# A nanobody against the ribonuclease P protein

How does a binder cover oily side chains when charged ones lie right beside them? This site on the protein component of ribonuclease P posed that problem. It combined a strand bearing aromatic rings, a proline-containing loop, and a helix running into a tail of mixed acidic, basic and hydrophobic residues.

The target sequence was: MNTFKKEERLCSRKSLDLLFKNGSSFLLYPYRISYLFVSEAQRFPVQVVINVAKKRYKRAVDRNLIKRRIREAYRLQKEQELYTLLPGNNPLLLLSVQFVGKKIYDFSFLEKKLSAAFKRLTADLEVKKPNTGKSDEGN

The starting nanobody was: QVQLVETGGGLVQPGGSLRLSCTASGFTLSDNIVTWYRQAPGKQRELVAVIGRSGSFTNYTDSVRGRFTISRDNTKNMVYLQMNSLKPEDTAVYYCNVPRNDSWGQGTQVTVSS

Folding the sequences together gives this model.
């Protein structure tokens, strides 16, 4: 149910270069969200990378703690809060979730803010069917 | 029943411009994400641009970024693709698509040649 497979992770150097060269972005503290649709059919609608900048968090243990918490928040909400609201798995969405927070936040804060970031990202993208579509406004 | 209609294609010289339009019969475009795809002879269909429901979200494939602009006028229920600085490699049939319905039109031919 709440899996996070390697095909859902953005690892390709070519795709990362495209995302950061050509992608759109917005800031919703503590996240900077970057995204780009590409012409590629994949098993999953999104490939995501989760980043914490070395400049702000020099200790690896701190970066890994932040990444682990954000990855868990992503794993728990991606299907209901993001995947079902996208147009499908073609075109593919490349996604970067960059943590830019000034301190290490607990899971609850990170989860709430990630949900808000997804609502902003998907507000224009939501795909609804008449009489059976999902609404995300109540989250 | 549900059909998308693309218009605005034609023959144009390199460096020229065209504006494609997309409208629909049987449903409202303004509540839908709209995509433009193109397919050149002997090639796979490729994504060109994406626009969200309000028009605030837009996205372009690398080969057209800076030259093409997707836009919409929800009061007129229209989606547009403005194509500037056209090149011979832009020659293709252009399709608008609404992913919600998996709806496609017949396409409009764009030919860029001297």
């Amino acid at each position: 149910m709440n899996t996070f497979k390697k095909e859902e992770r953005l690892c390709s150097r070519k795709s990362l270069d495209l995302l950061f060269k050509n992608g759109s972005s917005f800031l919703l503290y503590p996240y900077r969200i970057s995204y780009l649709f590409v012409s590629e059919a994949q098993r999953f609608p999104v490939q995501v990378v989760i980043n914490v900048a070395k400049k702000r968090y020099k200790r690896a243990v701190d970066r890994n703690l932040i990444k682990r918490r954000i990855r868990e928040a992503y794993r728990l909400q991606k299907e209901q809060e993001l995947y079902t609201l996208l147009p499908g798995n073609n075109p593919l969405l490349l996604l970067s979730v960059q943590f830019v927070g000034k301190k290490i936040y607990d899971f609850s804060f990170l989860e709430k803010k990630l949900s808000a970031a997804f609502k902003r990202l998907t507000a224009d993208l939501e795909v609804k069917k008449p009489n059976t579509g999902k609404s995300d406004e109540g989250n | 029943q549900v059909q998308l209609v693309e218009t605005g294609g034609g023959l144009v010289q390199p460096g020229g411009s065209l504006r494609l339009s997309c409208t629909a019969s049987g449903f409202t475009l303004s509540d839908n994400i709209v995509t433009w795809y193109r397919q050149a002879p002997g090639k796979q269909r490729e994504l060109v641009a994406v626009i969200g429901r309000s028009g605030s979200f837009t996205n372009y494939t690398d080969s057209v970024r800076g030259r093409f602009t997707i836009s919409r006028d929800n009061t007129k229920n229209m989606v547009y693709l403005q194509m500037n600085s056209l090149k011979p490699e832009d020659t293709a049939v252009y399709y608008c698509n609404v992913p919600r319905n998996d709806s496609w039109g017949q396409g409009t031919q764009v030919t860029v040649s001297s």

Every structure and outcome here was computed rather than measured, with a model's interface score standing in for binding. Numbering runs sequentially along each chain, without an antibody scheme.

At the start, the binder's L47, V50, F57 and N59 gathered around target F37, while CDR2 hydrogen-bonded to target D124 at the helix end. Each trial made its substitutions in the running best.

## The CDR3 and CDR1 flank

The first trial, R100G in CDR3, weakened the modelled interaction. The arginine had rested against target V127 and P130, and with glycine the model could not place the binder reliably. The long side chain had probably supplied useful surface against the tail.

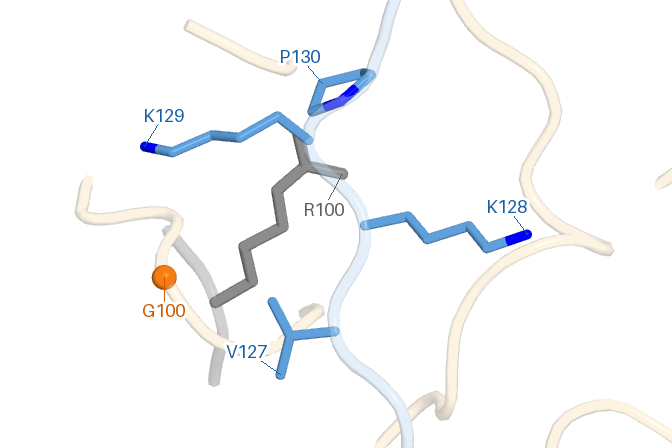
R100G near target V127, K128, K129 and P130, with the old side chain gray, the new one orange and target residues blue. Each close-up shows one of several predicted models, with close polar atoms joined by dashes; the description keeps to bonds found in a majority of the models.

With I33R in CDR1, predicted affinity decreased sharply. Isoleucine had touched target L125, whereas the arginine variant had no dependable pose. A charge was plausibly hard to accommodate beside that leucine.

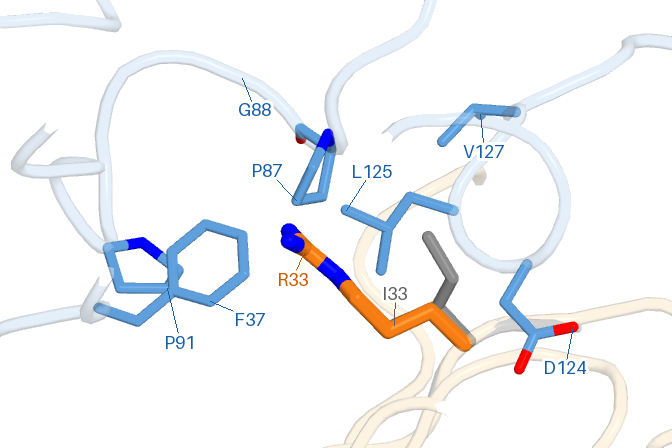
I33R laid onto the earlier pose, with target F37, P87, L125 and V127.

## CDR2 at the helix end

S56V left predicted affinity essentially unchanged, and the starting design stayed. Serine had hydrogen-bonded to target D124, which valine only grazed, while binder R53 gained packing against target E126. Those serine bonds appeared dispensable.

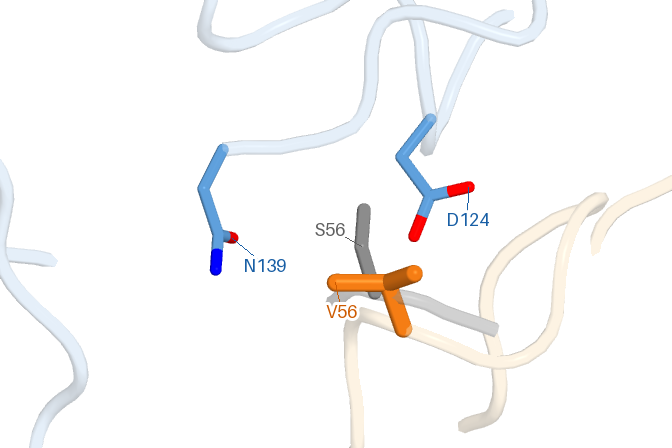
S56V with target D124 and N139.

Two residues away, S54V was predicted to diminish binding. This serine had also bonded to target D124 through both backbone and side chain, but its replacement left the pose uncertain. Here the small hydroxyl seemed to matter.

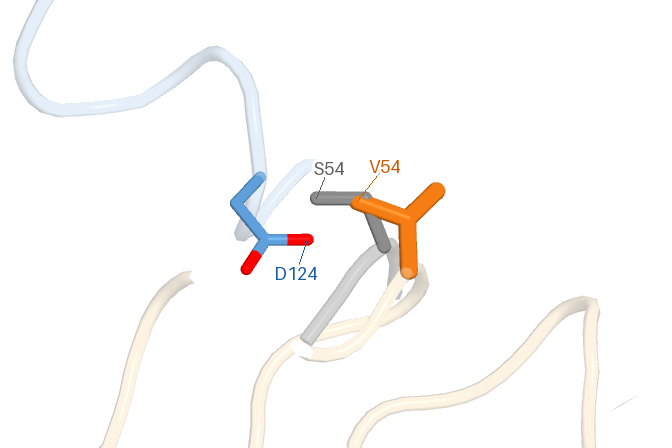
S54V with target D124.

F57E was predicted to destabilize the complex severely. The phenylalanine had spanned target Y35, F37, D124 and L125, and no reliable pose emerged without it. Glutamate presumably fared badly because it brought charge to a largely oily patch beside an aspartate.

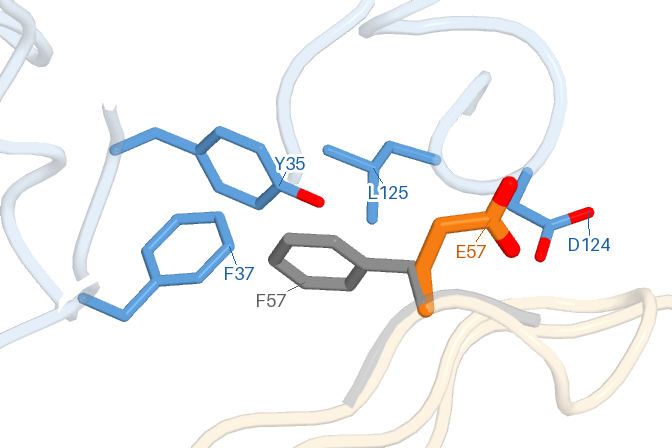
F57E laid onto the earlier pose, with target Y35, F37, D124 and L125.

S56K made the modelled interaction much stronger and became the running best. The serine's bonds to target D124 disappeared, and lysine merely brushed target E126. Around it, however, the contacts shifted along the target chain: binder R53 gave up its bonds to A123 and D124, and both R53 and binder S54 formed backbone hydrogen bonds to E126. Binder I33 also left target L125. A positive charge may have suited this acidic stretch, but the lysine's own contacts did not explain so large a gain.

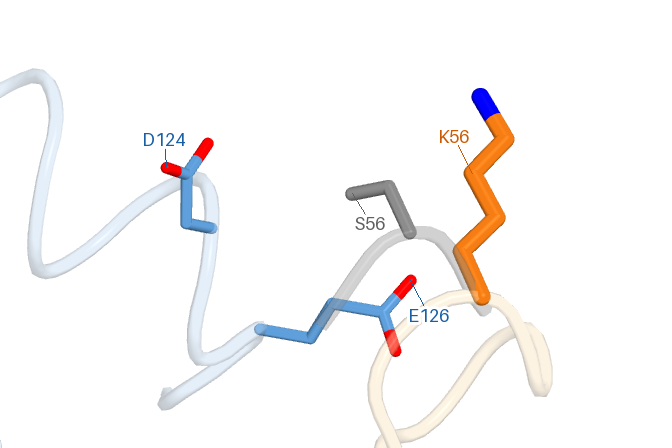
S56K with target D124 and E126.

## Along the target's tail

Predicted affinity increased again with R53Y, which was carried forward. Arginine had bonded to target E126 but sat close to the like charge of K128. Tyrosine paired backbone to backbone with E126 and lay against E126, K128, K129 and P130, while binder D31 gained a salt bridge to K129. The ring probably relieved repulsion while covering the hydrocarbon portions of those side chains.

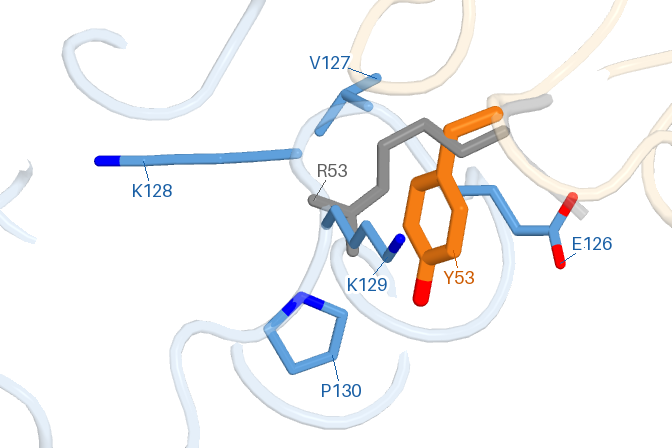
R53Y with target E126, V127, K128, K129 and P130.

## Around the target's aromatic patch

V50R in CDR2 was far inferior by the score. Valine had contacted target F37, and arginine reached P91 as well. However, binder I33 and T35 lost their hold on target P87 and P91, and binder Y37 lost its hydrogen bond to target N90. A long, charged side chain seemed to disturb the packing against that loop.

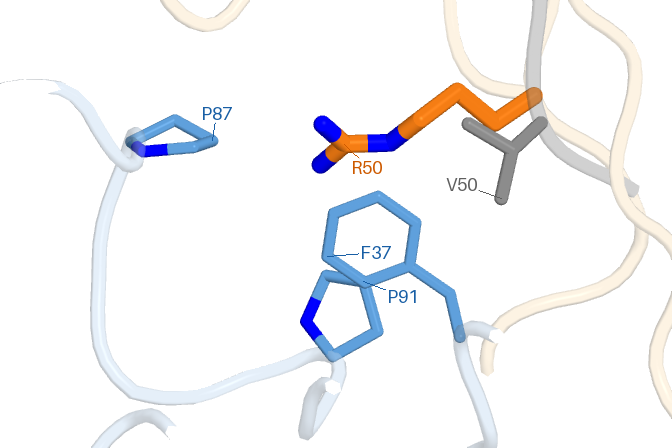
V50R with target F37, P87 and P91.

Together, G52Y and F57I weakened the modelled interaction greatly. Glycine had lightly touched target L125 and E126, and phenylalanine had packed against both, along with F37. The variant had no trustworthy pose. Crowding at 52 or loss of the ring at 57 could have been responsible, but the pair could not be separated.

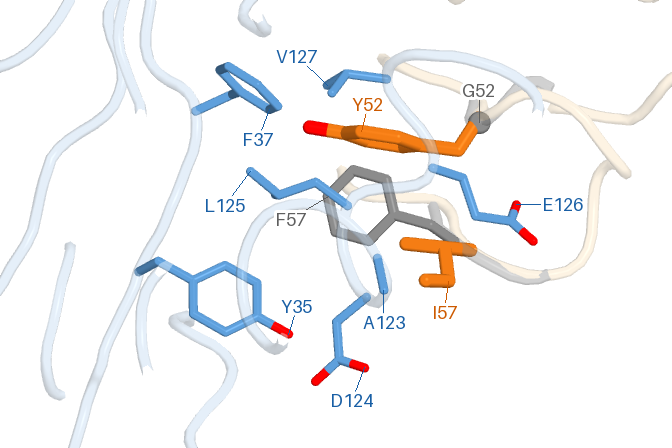
G52Y and F57I laid onto the earlier pose, with target Y35, F37, D124, L125 and E126.

## Where CDR1 and CDR2 met the tail

The combination of I33L and Y53W was predicted to boost binding and became the running best. Isoleucine had contacted target F37 and P87, whereas leucine lay against E126 and V127 and formed a backbone hydrogen bond with V127. Tryptophan kept the tyrosine's partners. Binder D31 traded its salt bridge to target K129 for a backbone bond. More extensive backbone pairing with the tail may have explained the gain, though neither substitution could be credited alone.

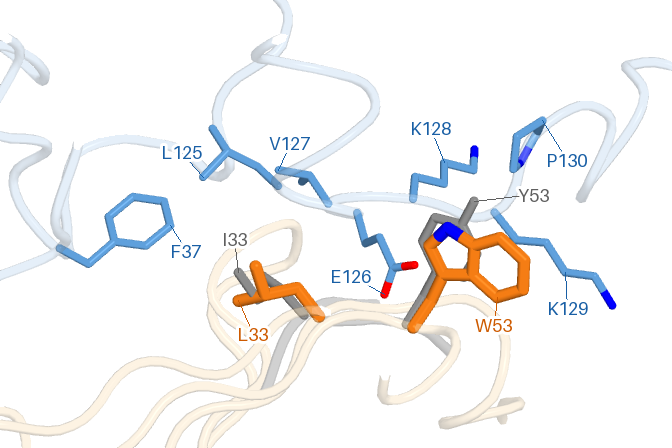
I33L and Y53W with target F37, E126, V127, K128, K129 and P130.

Restoring arginine through W53R decreased predicted affinity. Tryptophan had stretched across target E126, K128, K129 and P130, but arginine packed only against K128, again placing like charges together. Binder D31 also lost hold of target K129. This supported an aromatic ring at 53, without settling whether tryptophan surpassed tyrosine.

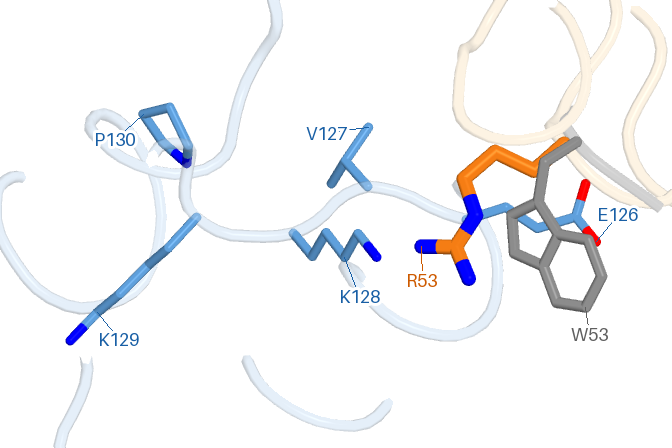
W53R with target E126, V127, K128, K129 and P130.

L33Y with P99I in CDR3 was predicted to diminish binding substantially. Leucine had met target E126 and V127, and proline had met P87 and P91. Both new residues instead contacted P87 and V127, and the backbone bond from position 33 vanished. Binder Y37 and V50 also lost contact with target N90 and F37, respectively. The added bulk may have pried the surfaces apart, with either substitution to blame.

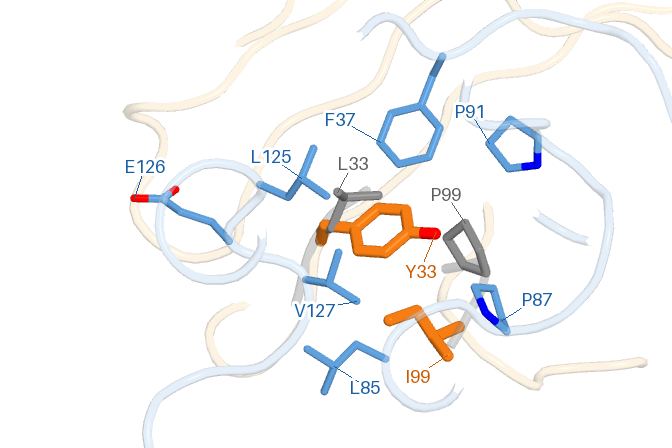
L33Y and P99I with target F37, P87, P91, E126 and V127.

## Beside the target's glutamate

With S54D, the modelled interaction became much weaker. Serine had hydrogen-bonded to target E126 through backbone and side chain, and the aspartate variant could not be placed with confidence. Repulsion between two carboxylates was the likely cause.

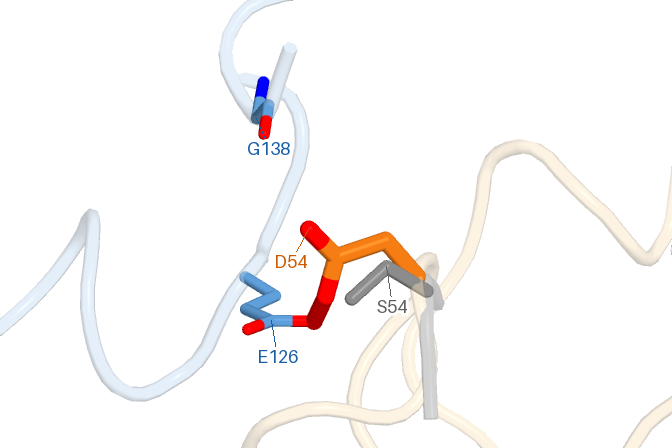
S54D with target E126 and G138.

The neutral alternative, S54N, was also inferior by the score, though less so. Asparagine kept the backbone bond to target E126 but lost the side-chain bond, and binder D31 lost its backbone pairing with target K129. Taken with valine and aspartate, this suggested that both serine's small size and its hydroxyl counted.

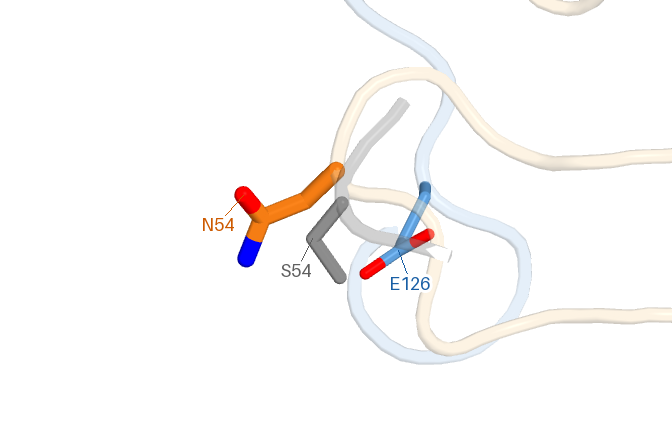
S54N with target E126.

## The strand edge and the CDR2 backbone

N59I in CDR2 caused a large decrease in predicted affinity. Asparagine had hydrogen-bonded to the backbone of target F37, while isoleucine could only pack against L36 and F37. Binder L47 and V50 also slipped off F37, and binder D62 off target L18. The amide had probably positioned this whole face by satisfying the strand's edge.

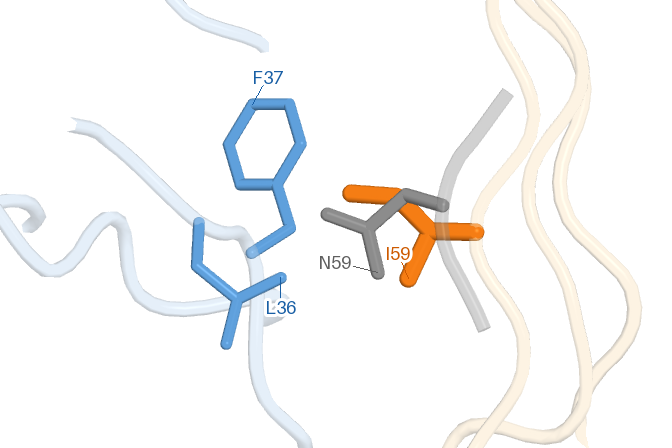
N59I with target L36 and F37.

V50I together with F57P was predicted to destabilize the complex greatly. Isoleucine retained valine's contact with target F37 and added P91, but proline held none of the phenylalanine's contacts with Y35, F37, L125 and E126. Binder L47 and N59 lost their packing on F37 too. Losing the ring would fit the earlier result with F57E, although V50I was never tested alone.

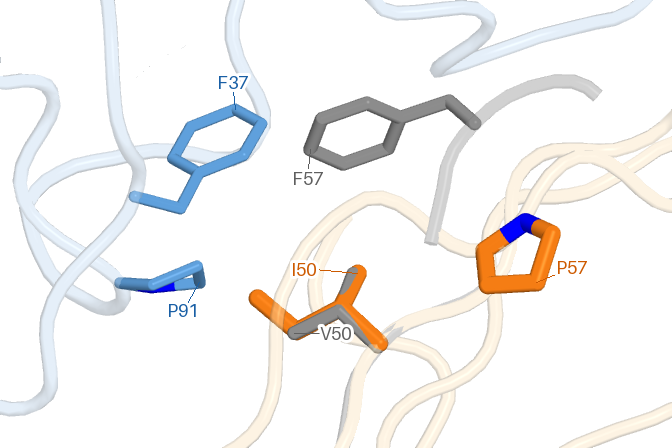
V50I and F57P with target F37 and P91, the old binder laid onto the new pose.

G52P made the modelled interaction far weaker. Glycine had only skimmed target L125 and E126. Proline pressed against E126, while binder F57 lost target Y35 and F37 and met D124 instead. Proline's rigidity or bulk had apparently pulled CDR2 away from the aromatic patch.

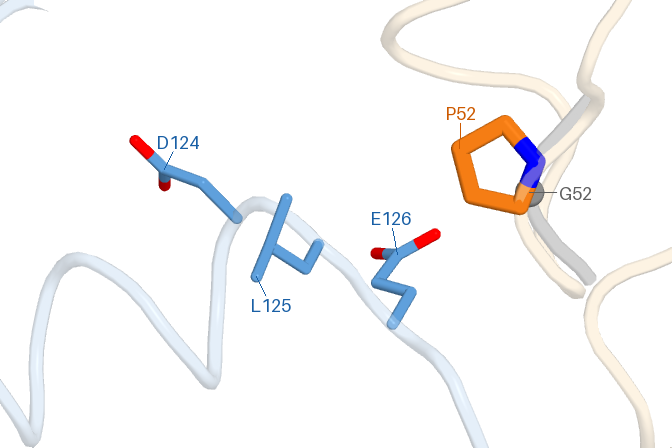
G52P with target D124, L125 and E126.

## What this target wanted

The best design carried I33L, R53W and S56K. It was far superior to the start by the score, with a confidently predicted interface.

Its sequence was: QVQLVETGGGLVQPGGSLRLSCTASGFTLSDNLVTWYRQAPGKQRELVAVIGWSGKFTNYTDSVRGRFTISRDNTKNMVYLQMNSLKPEDTAVYYCNVPRNDSWGQGTQVTVSS

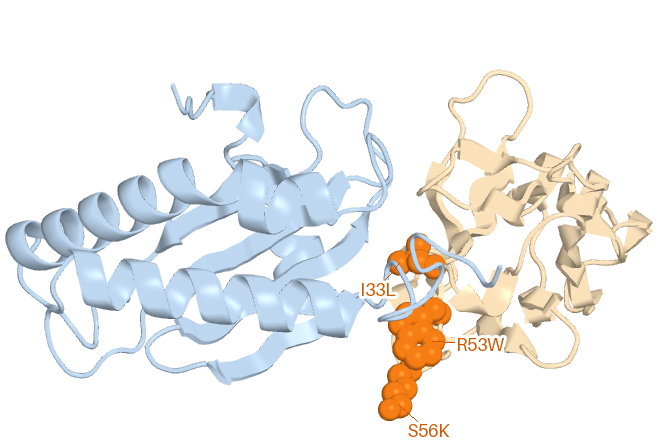
The whole final complex, with the target pale blue, the binder pale orange and side chains that differ from the start as orange spheres.

The predictions favored a hydrophobic cluster around target F37, built from binder L47, a compact V50 and an aromatic F57, with N59 bonding to the strand's backbone. Along the target's tail, they favored an aromatic ring at binder position 53, serine at 54 facing E126, and backbone pairing from L33 and D31. Lysine was preferred at 56, despite little direct contact, and glycine at 52. At the margins, binder Y37 and P99 met the target's proline-containing loop, while D62 and R65 met the helix around target N22.

The changes to avoid, by these predictions, were arginine at 33, 50 or 53, acids at 54 or 57, proline at 52, and loss of the hydrogen-bonding side chains at 54 and 59. Extra hydrophobic surface was favored where it lay along the tail, but not where it cost a well-placed hydrogen bond.